Interviewer: The target is a bacterial Rieske domain-containing protein: MRQASVLPYLVLAGMGMLAMASSCRKPTTGGVPPVSVDISINVNNPAYADLAVTGGWLYLSGGSQGLIVYRSGPSDFVALDRHCTYQTANLCRVHVDSSQVIARDTTCCGSAFLITDGSLVQGPAALNLQRYSTSFNGTVLRIFN

The starting antibody Fv is: VH: EVQLVESGGGLVQPGKSLKLSCEASGFDFDEVLMHWVRQAPGRGLESVAYINSDGDITKYADAVKGRFTVSRDNAKNLLFLQMNILKSEDTAMYYCARDYSADDYWGQGTMVTVSS VL: DIQMTQSPSSLPASLGDRVTINCQASQDIRLAVNWYQQKPGKAPKLLIYYTFFLADGVPSRFSGSGSGRDSSFTISSLESEDIGSYYCQQRYNGLATFGPGTKLEIK

Structure prediction before any mutation:
Amino acid sequence: MRQASVLPYLVLAGMGMLAMASSCRKPTTGGVPPVSVDISINVNNPAYADLAVTGGWLYLSGGSQGLIVYRSGPSDFVALDRHCTYQTANLCRVHVDSSQVIARDTTCCGSAFLITDGSLVQGPAALNLQRYSTSFNGTVLRIFN
Amino acid sequence: EVQLVESGGGLVQPGKSLKLSCEASGFDFDEVLMHWVRQAPGRGLESVAYINSDGDITKYADAVKGRFTVSRDNAKNLLFLQMNILKSEDTAMYYCARDYSADDYWGQGTMVTVSS
Amino acid sequence: DIQMTQSPSSLPASLGDRVTINCQASQDIRLAVNWYQQKPGKAPKLLIYYTFFLADGVPSRFSGSGSGRDSSFTISSLESEDIGSYYCQQRYNGLATFGPGTKLEIK
Repeated sequence: MRQASVLPYLVLAGMGMLAMASSCRKPTTGGVPPVSVDISINVNNPAYADLAVTGGWLYLSGGSQGLIVYRSGPSDFVALDRHCTYQTANLCRVHVDSSQVIARDTTCCGSAFLITDGSLVQGPAALNLQRYSTSFNGTVLRIFN
Repeated sequence: EVQLVESGGGLVQPGKSLKLSCEASGFDFDEVLMHWVRQAPGRGLESVAYINSDGDITKYADAVKGRFTVSRDNAKNLLFLQMNILKSEDTAMYYCARDYSADDYWGQGTMVTVSS
Repeated sequence: DIQMTQSPSSLPASLGDRVTINCQASQDIRLAVNWYQQKPGKAPKLLIYYTFFLADGVPSRFSGSGSGRDSSFTISSLESEDIGSYYCQQRYNGLATFGPGTKLEIK
């Protein structure tokens, strides 16, 4: 299981705080608590080396129950909340399994999701994982809502 | 190496009880979901029960609901199936299986025969 | 319960053939389909998980496809060790269920 250095939720490299203040987000319907996310990371930092190649992924702090960040292409990233979408008041967390592409909630309900886009593949959950916006300038990845 | 070893099968009369065990080794048992699956002689596979990693969420096939109970002892790496009020249609090879995406694994099974 | 059907029930084939087995669910199960191989007297072995992904150690001649209610399993070039029974399994919501199986034999 890959675990990057914890990037504090309030550590905003570059312009993250200003962008968050200018971008109001609608509350998430269906149960995952709305949490402000505005995180910037330099993908060349050795702490984030798993994001250096397409198909790489890592965990970050942030969101409701932590984040999965997945590099889907040379300039494309997916950022997902680890909060399982089944009975969200239980605060159950998904984990990327040995497949490196499936996140499972093995402690609560057994639901499964693709980390490539957050899509639900196995219930009892009925909703995809909460996804956050990303932007990438070739060096700095920003994850926000 | 991963191993799952079922035990506790045998010949038993209808209406009686039997408790199956499955001993796990070679992986972190307390992090994975577990299943019991059965196969009647000459028949296909049938899921029996499922239990989450903490042991507090279980599901059962309709045919065994109310008669079978799945449980686990994570400290001892054991999975159990308590089978009550056994019927002739419960005759089958019983497998325990871990649910771990790319690395699913099944034991060799233990045979349960319910016959008068 | 989600019911699974599977065709064909018996499949005689020659070495080197491309072999396809089909499975249909009673409702939309998205990608929640596994495929298992079972040799006589042995426990089932996982081949394909979540419709597309090869399990560890499974040769690349095996593949899966599908979505919604329909899924299929293909062996691109049949080898003698591929003889056995094949089962699809849905795991979409609740307790998993299996298809009735396909017996693959050399003709």

Designer: All the structures and binding effects discussed here are predicted by computation, and none is measured.

Interviewer: I'll number each chain sequentially, marking antibody residues HC for heavy or LC for light. What does the first round, HC Y100D, do?

Designer: The modelled interaction gets stronger. In CDR-H3, tyrosine only grazes target D97 and S98, whereas aspartate hydrogen-bonds to both the side chain and backbone of S98. Those bonds seem to outweigh the like charge of nearby D97 and a lost bond from HC N52 to target C108. This design becomes the template, the running best on which further replacements are made.

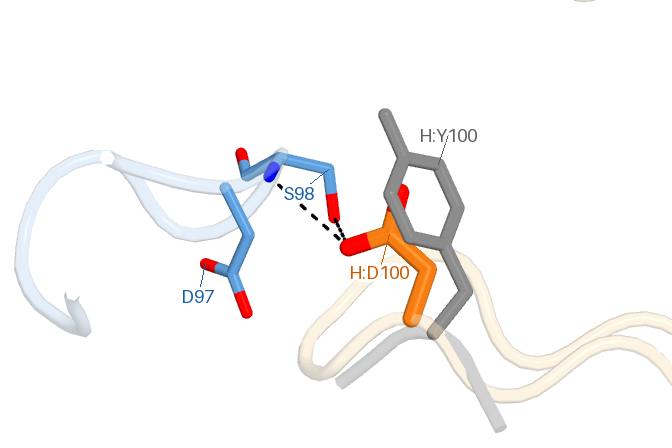
HC Y100D is shown by target D97 and S98, with the old side chain gray, the new one orange and target residues blue. Here and below, any dashes link polar atoms that lie close in one sampled model; the text counts only contacts that most of the models share.

Interviewer: What about HC L33N, in CDR-H1?

Designer: It is predicted to be deleterious, so leucine stays. Both residues rest against target T106, and HC D103 even gains a hydrogen bond to target S98. Perhaps a polar amide suits threonine's methyl group less well than leucine does.

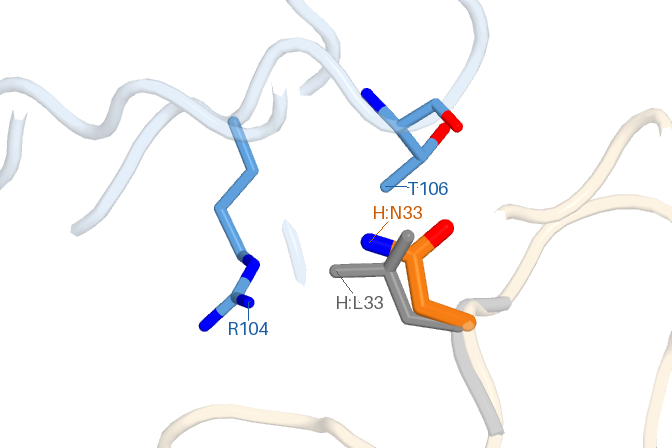
HC L33N is shown with target R104 and T106.

Interviewer: And HC S53D, in CDR-H2?

Designer: Computed binding goes up, and the replacement joins the template. Serine engages only target T106, bonding to its backbone. Aspartate packs against and hydrogen-bonds to both T106 and T107. A carboxylate is a good acceptor for threonine hydroxyls, which may explain the gain.

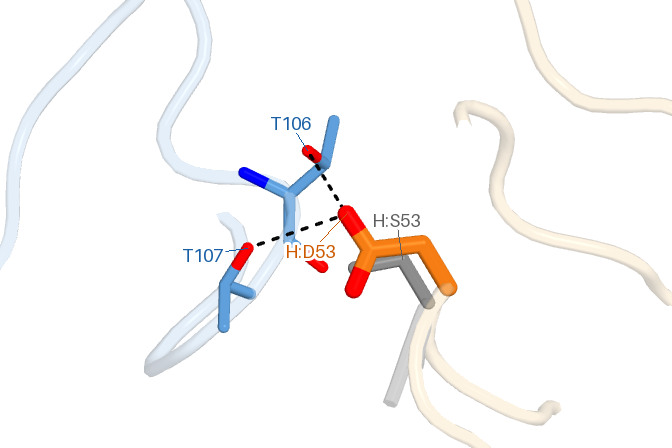
HC S53D appears beside target T106 and T107.

Interviewer: How does LC Y50M fare?

Designer: The modelled interaction gets much weaker, and the template keeps tyrosine. Its ring, in CDR-L2, lies against target I102, A112, V121 and Q122, with hydrogen bonds to R104 and Q122. Methionine loses those bonds and the A112 contact, although LC Y49 now reaches target I102. Hydrophobic packing alone appears insufficient here.

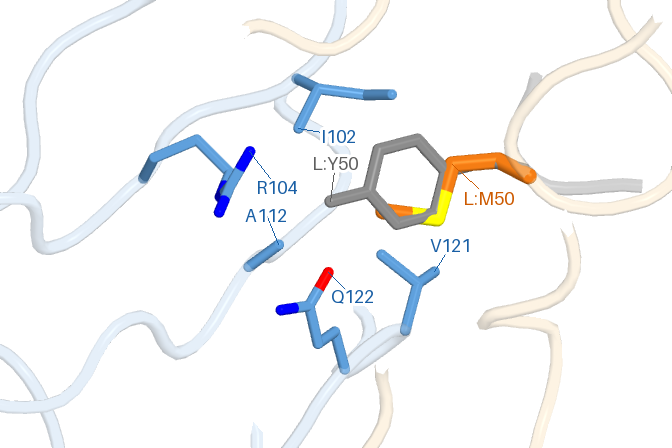
LC Y50M is shown among target I102, R104, A112, V121 and Q122.

Interviewer: Suppose LC Y50M comes with LC R91T?

Designer: Computed binding goes down sharply, and neither is kept. In the template, LC R91 of CDR-L3 makes a backbone hydrogen bond to target Q122 but sits near the like charge of target R104. Threonine would remove that repulsion, yet the pair yields no reliable bound arrangement, so its own effect is unreadable.

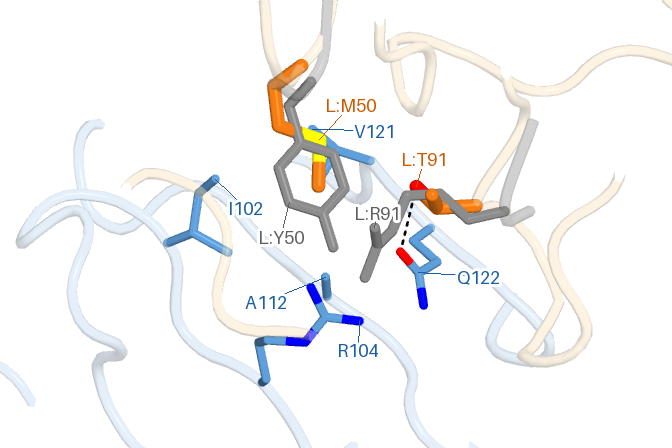
LC Y50M and LC R91T appear with target I102, R104, A112, V121 and Q122.

Interviewer: What happens with HC L33F plus HC D53S?

Designer: The pair is predicted to be deleterious and is dropped. Phenylalanine touches target G110 as well as T106, while serine bonds to the T106 backbone but gives up T107. Undoing the earlier aspartate plausibly costs something, so I can't blame the ring.

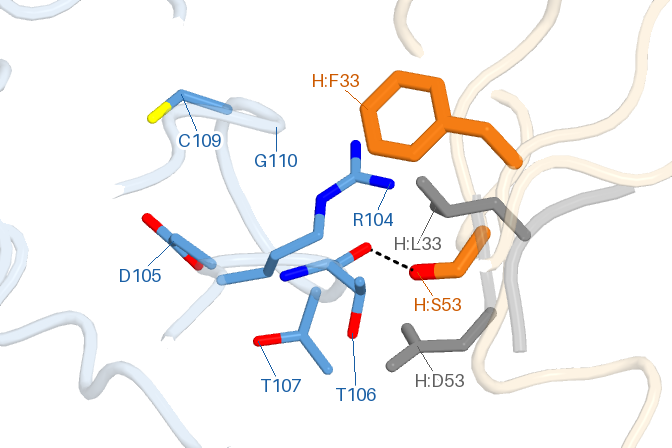
HC L33F and HC D53S are shown near target residues including T106, T107 and G110.

Interviewer: And the framework replacement LC Y49K?

Designer: It makes the modelled interaction far weaker, so tyrosine stays. The ring leans on target S99, whereas lysine finds no lasting partner. HC D100 and HC D103 also lose bonds to target S98, though HC S101 gains contacts with target D97 and I102. The new charge may disturb how CDR-H3 meets that loop.

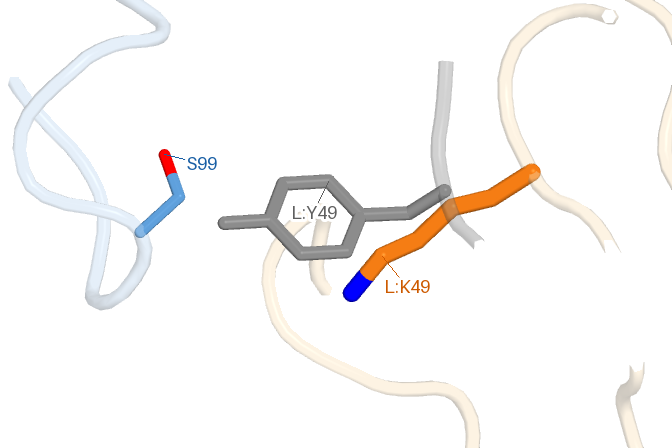
LC Y49K is drawn beside target S99.

Interviewer: What does LC R30K do in CDR-L1?

Designer: It is predicted to be neutral, and the template is unchanged. Arginine packs against target L120, and lysine against neighbouring V121. One long, positive side chain apparently serves about as well as the other.

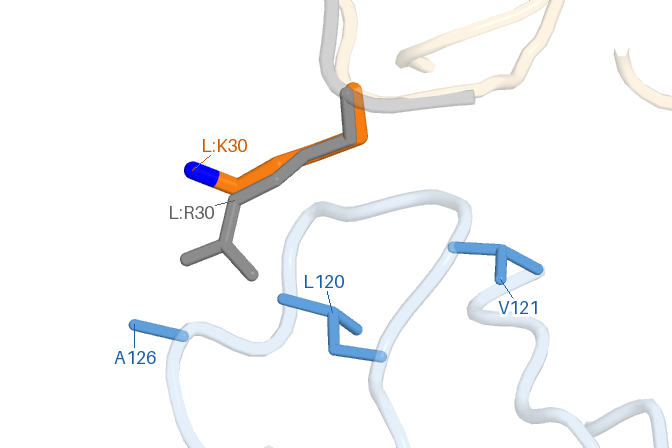
LC R30K appears with target L120, V121 and A126.

Interviewer: How about HC L33S?

Designer: Computed binding goes down, so leucine remains. Serine hardly reaches target T106, against which leucine packs. Together with the asparagine result, this suggests that the position prefers a sizeable nonpolar side chain.

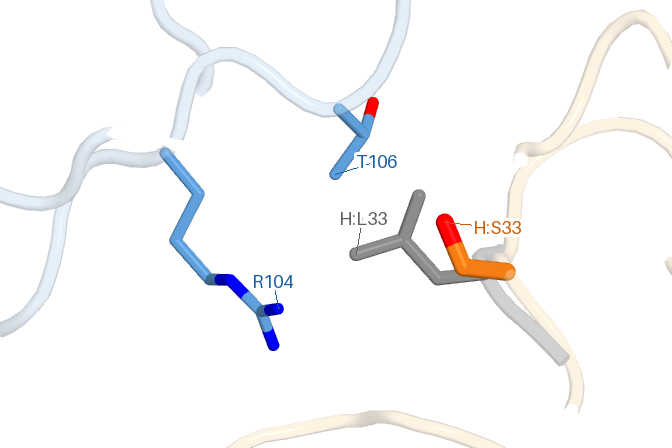
HC L33S is shown with target R104 and T106.

Interviewer: The next round pairs LC F53Y with LC Y92D. What follows?

Designer: The modelled interaction stays about the same, and neither is adopted. In CDR-L2, the new tyrosine keeps target L114 but loses V101. In CDR-L3, aspartate gives up packing against target Q122 and G123 but still bonds to the G123 backbone. LC R30 gains a bond to the backbone of target A125, so losses and gains may cancel.

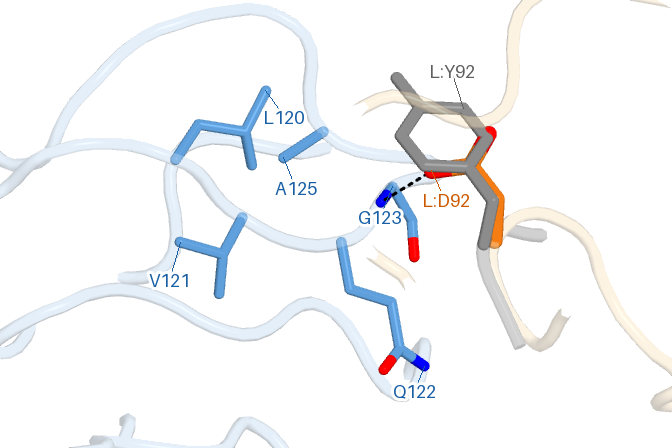
LC Y92D is drawn with target L120, V121, Q122, G123 and A125.

Interviewer: What about LC Y50W?

Designer: That is predicted to be strongly deleterious and is discarded. No dependable complex emerges, so there are no new contacts to inspect. Tryptophan is bulkier and lacks tyrosine's hydroxyl, so it may fit poorly against target I102, A112, V121 and Q122.

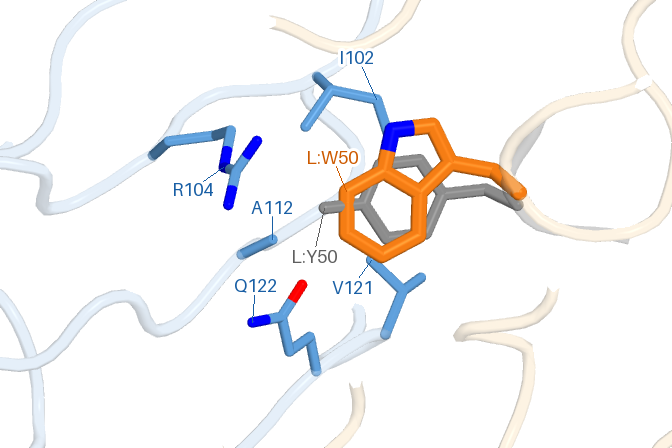
LC Y50W appears among target I102, R104, A112, V121 and Q122.

Interviewer: And HC D100E together with LC Y92R?

Designer: The modelled interaction gets weaker, leaving the template as it is. Glutamate preserves the hydrogen bonds to target S98 but loses aspartate's packing there, and HC D103 lets go of that serine too. Arginine retains the backbone bond to target G123 without tyrosine's packing against Q122 and G123. New contacts from HC S101 and LC R91 apparently don't compensate, and either replacement could be responsible.

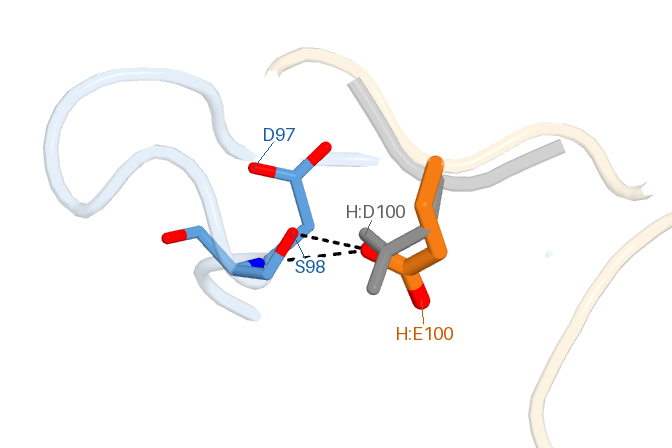
HC D100E is shown beside target D97 and S98.

Interviewer: What happens with HC L33I plus LC L31I?

Designer: Computed binding goes up, and both enter the template. Like the leucines before them, HC I33 sits against target T106, and LC I31, in CDR-L1, against target V121. The contacts don't explain the gain, since backbone bonds from LC positions 31 and 32 to V121 actually disappear. Isoleucine's branching may fit better, but neither replacement can be credited alone.

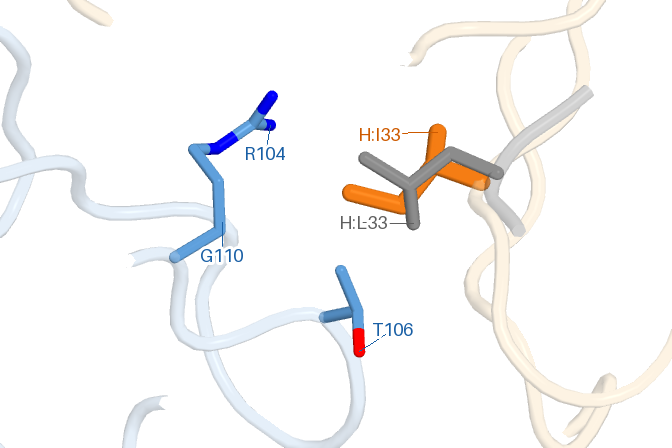
HC L33I is drawn with target R104, T106 and G110.

Interviewer: How does HC E31D with LC R30K compare?

Designer: Computed binding is essentially unchanged, so neither carries forward. Either acid in CDR-H1 only brushes target H95 and T106. Lysine keeps arginine's packing against target L120 but loses the bond to its backbone, which suggests that bond is dispensable.

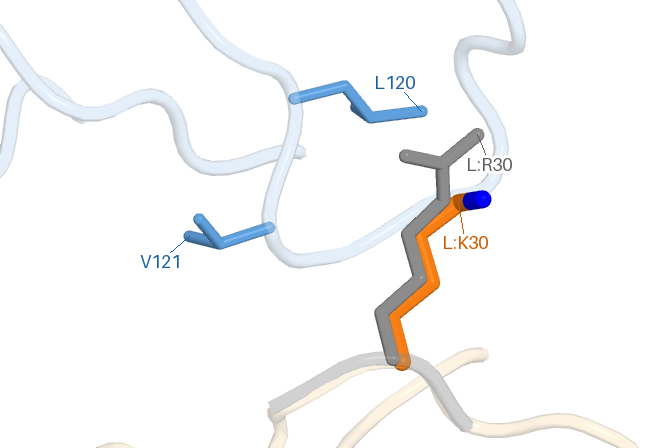
LC R30K appears beside target L120 and V121.

Interviewer: And HC D54G, in CDR-H2?

Designer: It is predicted to be neutral, and aspartate stays. That side chain only skims target T107, so probably little is lost when glycine makes no stable contact. The bond from LC R30 to target L120 vanishes here too.

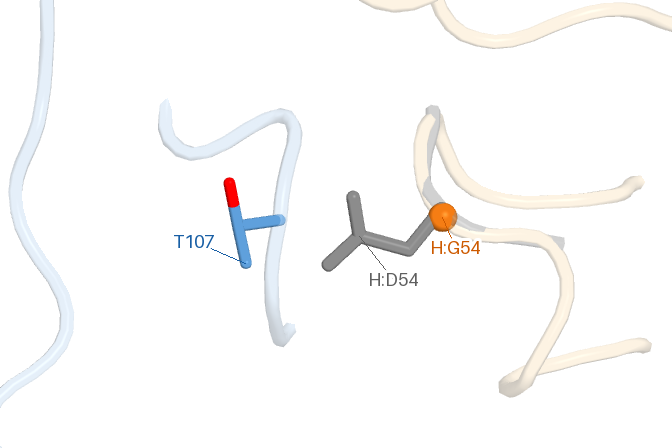
HC D54G is shown near target T107.

Interviewer: What does LC Y49S do?

Designer: The modelled interaction holds about level, and the template keeps tyrosine. Serine loses the contact with target S99, HC S101 gains one with target I102, and LC Y92 stops packing against target G123. Since the ring can go, lysine's penalty more likely comes from its charge or length.

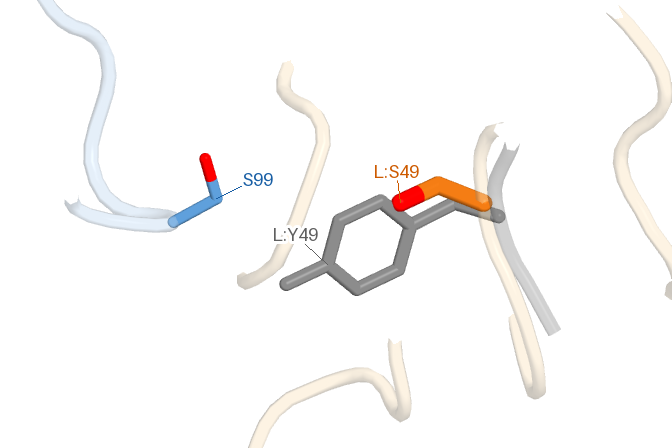
LC Y49S is drawn beside target S99.

Interviewer: And HC N52S?

Designer: Computed binding hardly moves, so it isn't kept. In CDR-H2, asparagine hydrogen-bonds to the backbone of target T107, while serine packs against that residue instead, seemingly an even trade.

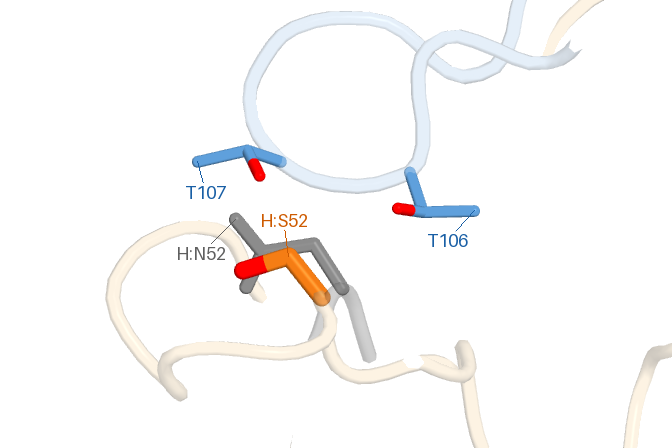
HC N52S appears with target T106 and T107.

Interviewer: Which design comes out best overall?

Designer: The one carrying HC L33I, HC S53D, HC Y100D and LC L31I. Its modelled interaction is far stronger than the starting design's, and its interface is predicted with confidence: VH: EVQLVESGGGLVQPGKSLKLSCEASGFDFDEVIMHWVRQAPGRGLESVAYINDDGDITKYADAVKGRFTVSRDNAKNLLFLQMNILKSEDTAMYYCARDDSADDYWGQGTMVTVSS VL: DIQMTQSPSSLPASLGDRVTINCQASQDIRIAVNWYQQKPGKAPKLLIYYTFFLADGVPSRFSGSGSGRDSSFTISSLESEDIGSYYCQQRYNGLATFGPGTKLEIK

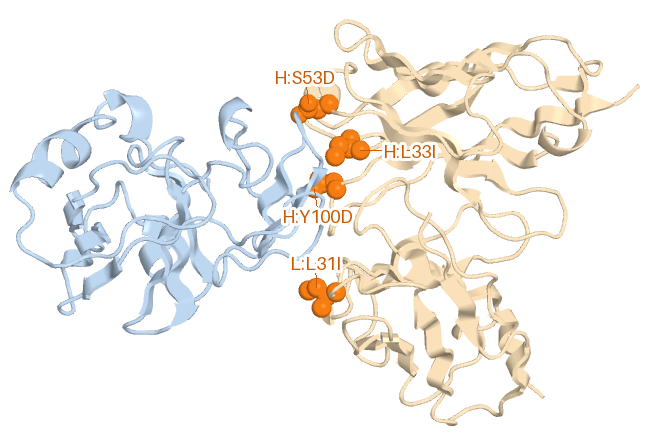
The final complex shows the target in pale blue and the binder in pale orange, with side chains that differ from the start as orange spheres.

Interviewer: So what does this target want from a binder?

Designer: The predictions favor short hydrogen-bond acceptors facing its hydroxyl-rich loops: HC D53 at target T106 and T107, and HC D100 at target S98. They favor branched nonpolar residues at HC 33 and LC 31, against target T106 and V121, with the isoleucine pair doing best. They strongly favor LC Y50, which combines packing across target I102, A112 and V121 with a hydrogen bond to Q122. HC D99 also forms a salt bridge with target R104, though no round tests it.

Computed binding tolerates the replacements tried at HC 31, 52 and 54 and at LC 30. The predictions argue against small polar residues at HC 33, lysine at LC 49, and methionine or tryptophan at LC 50.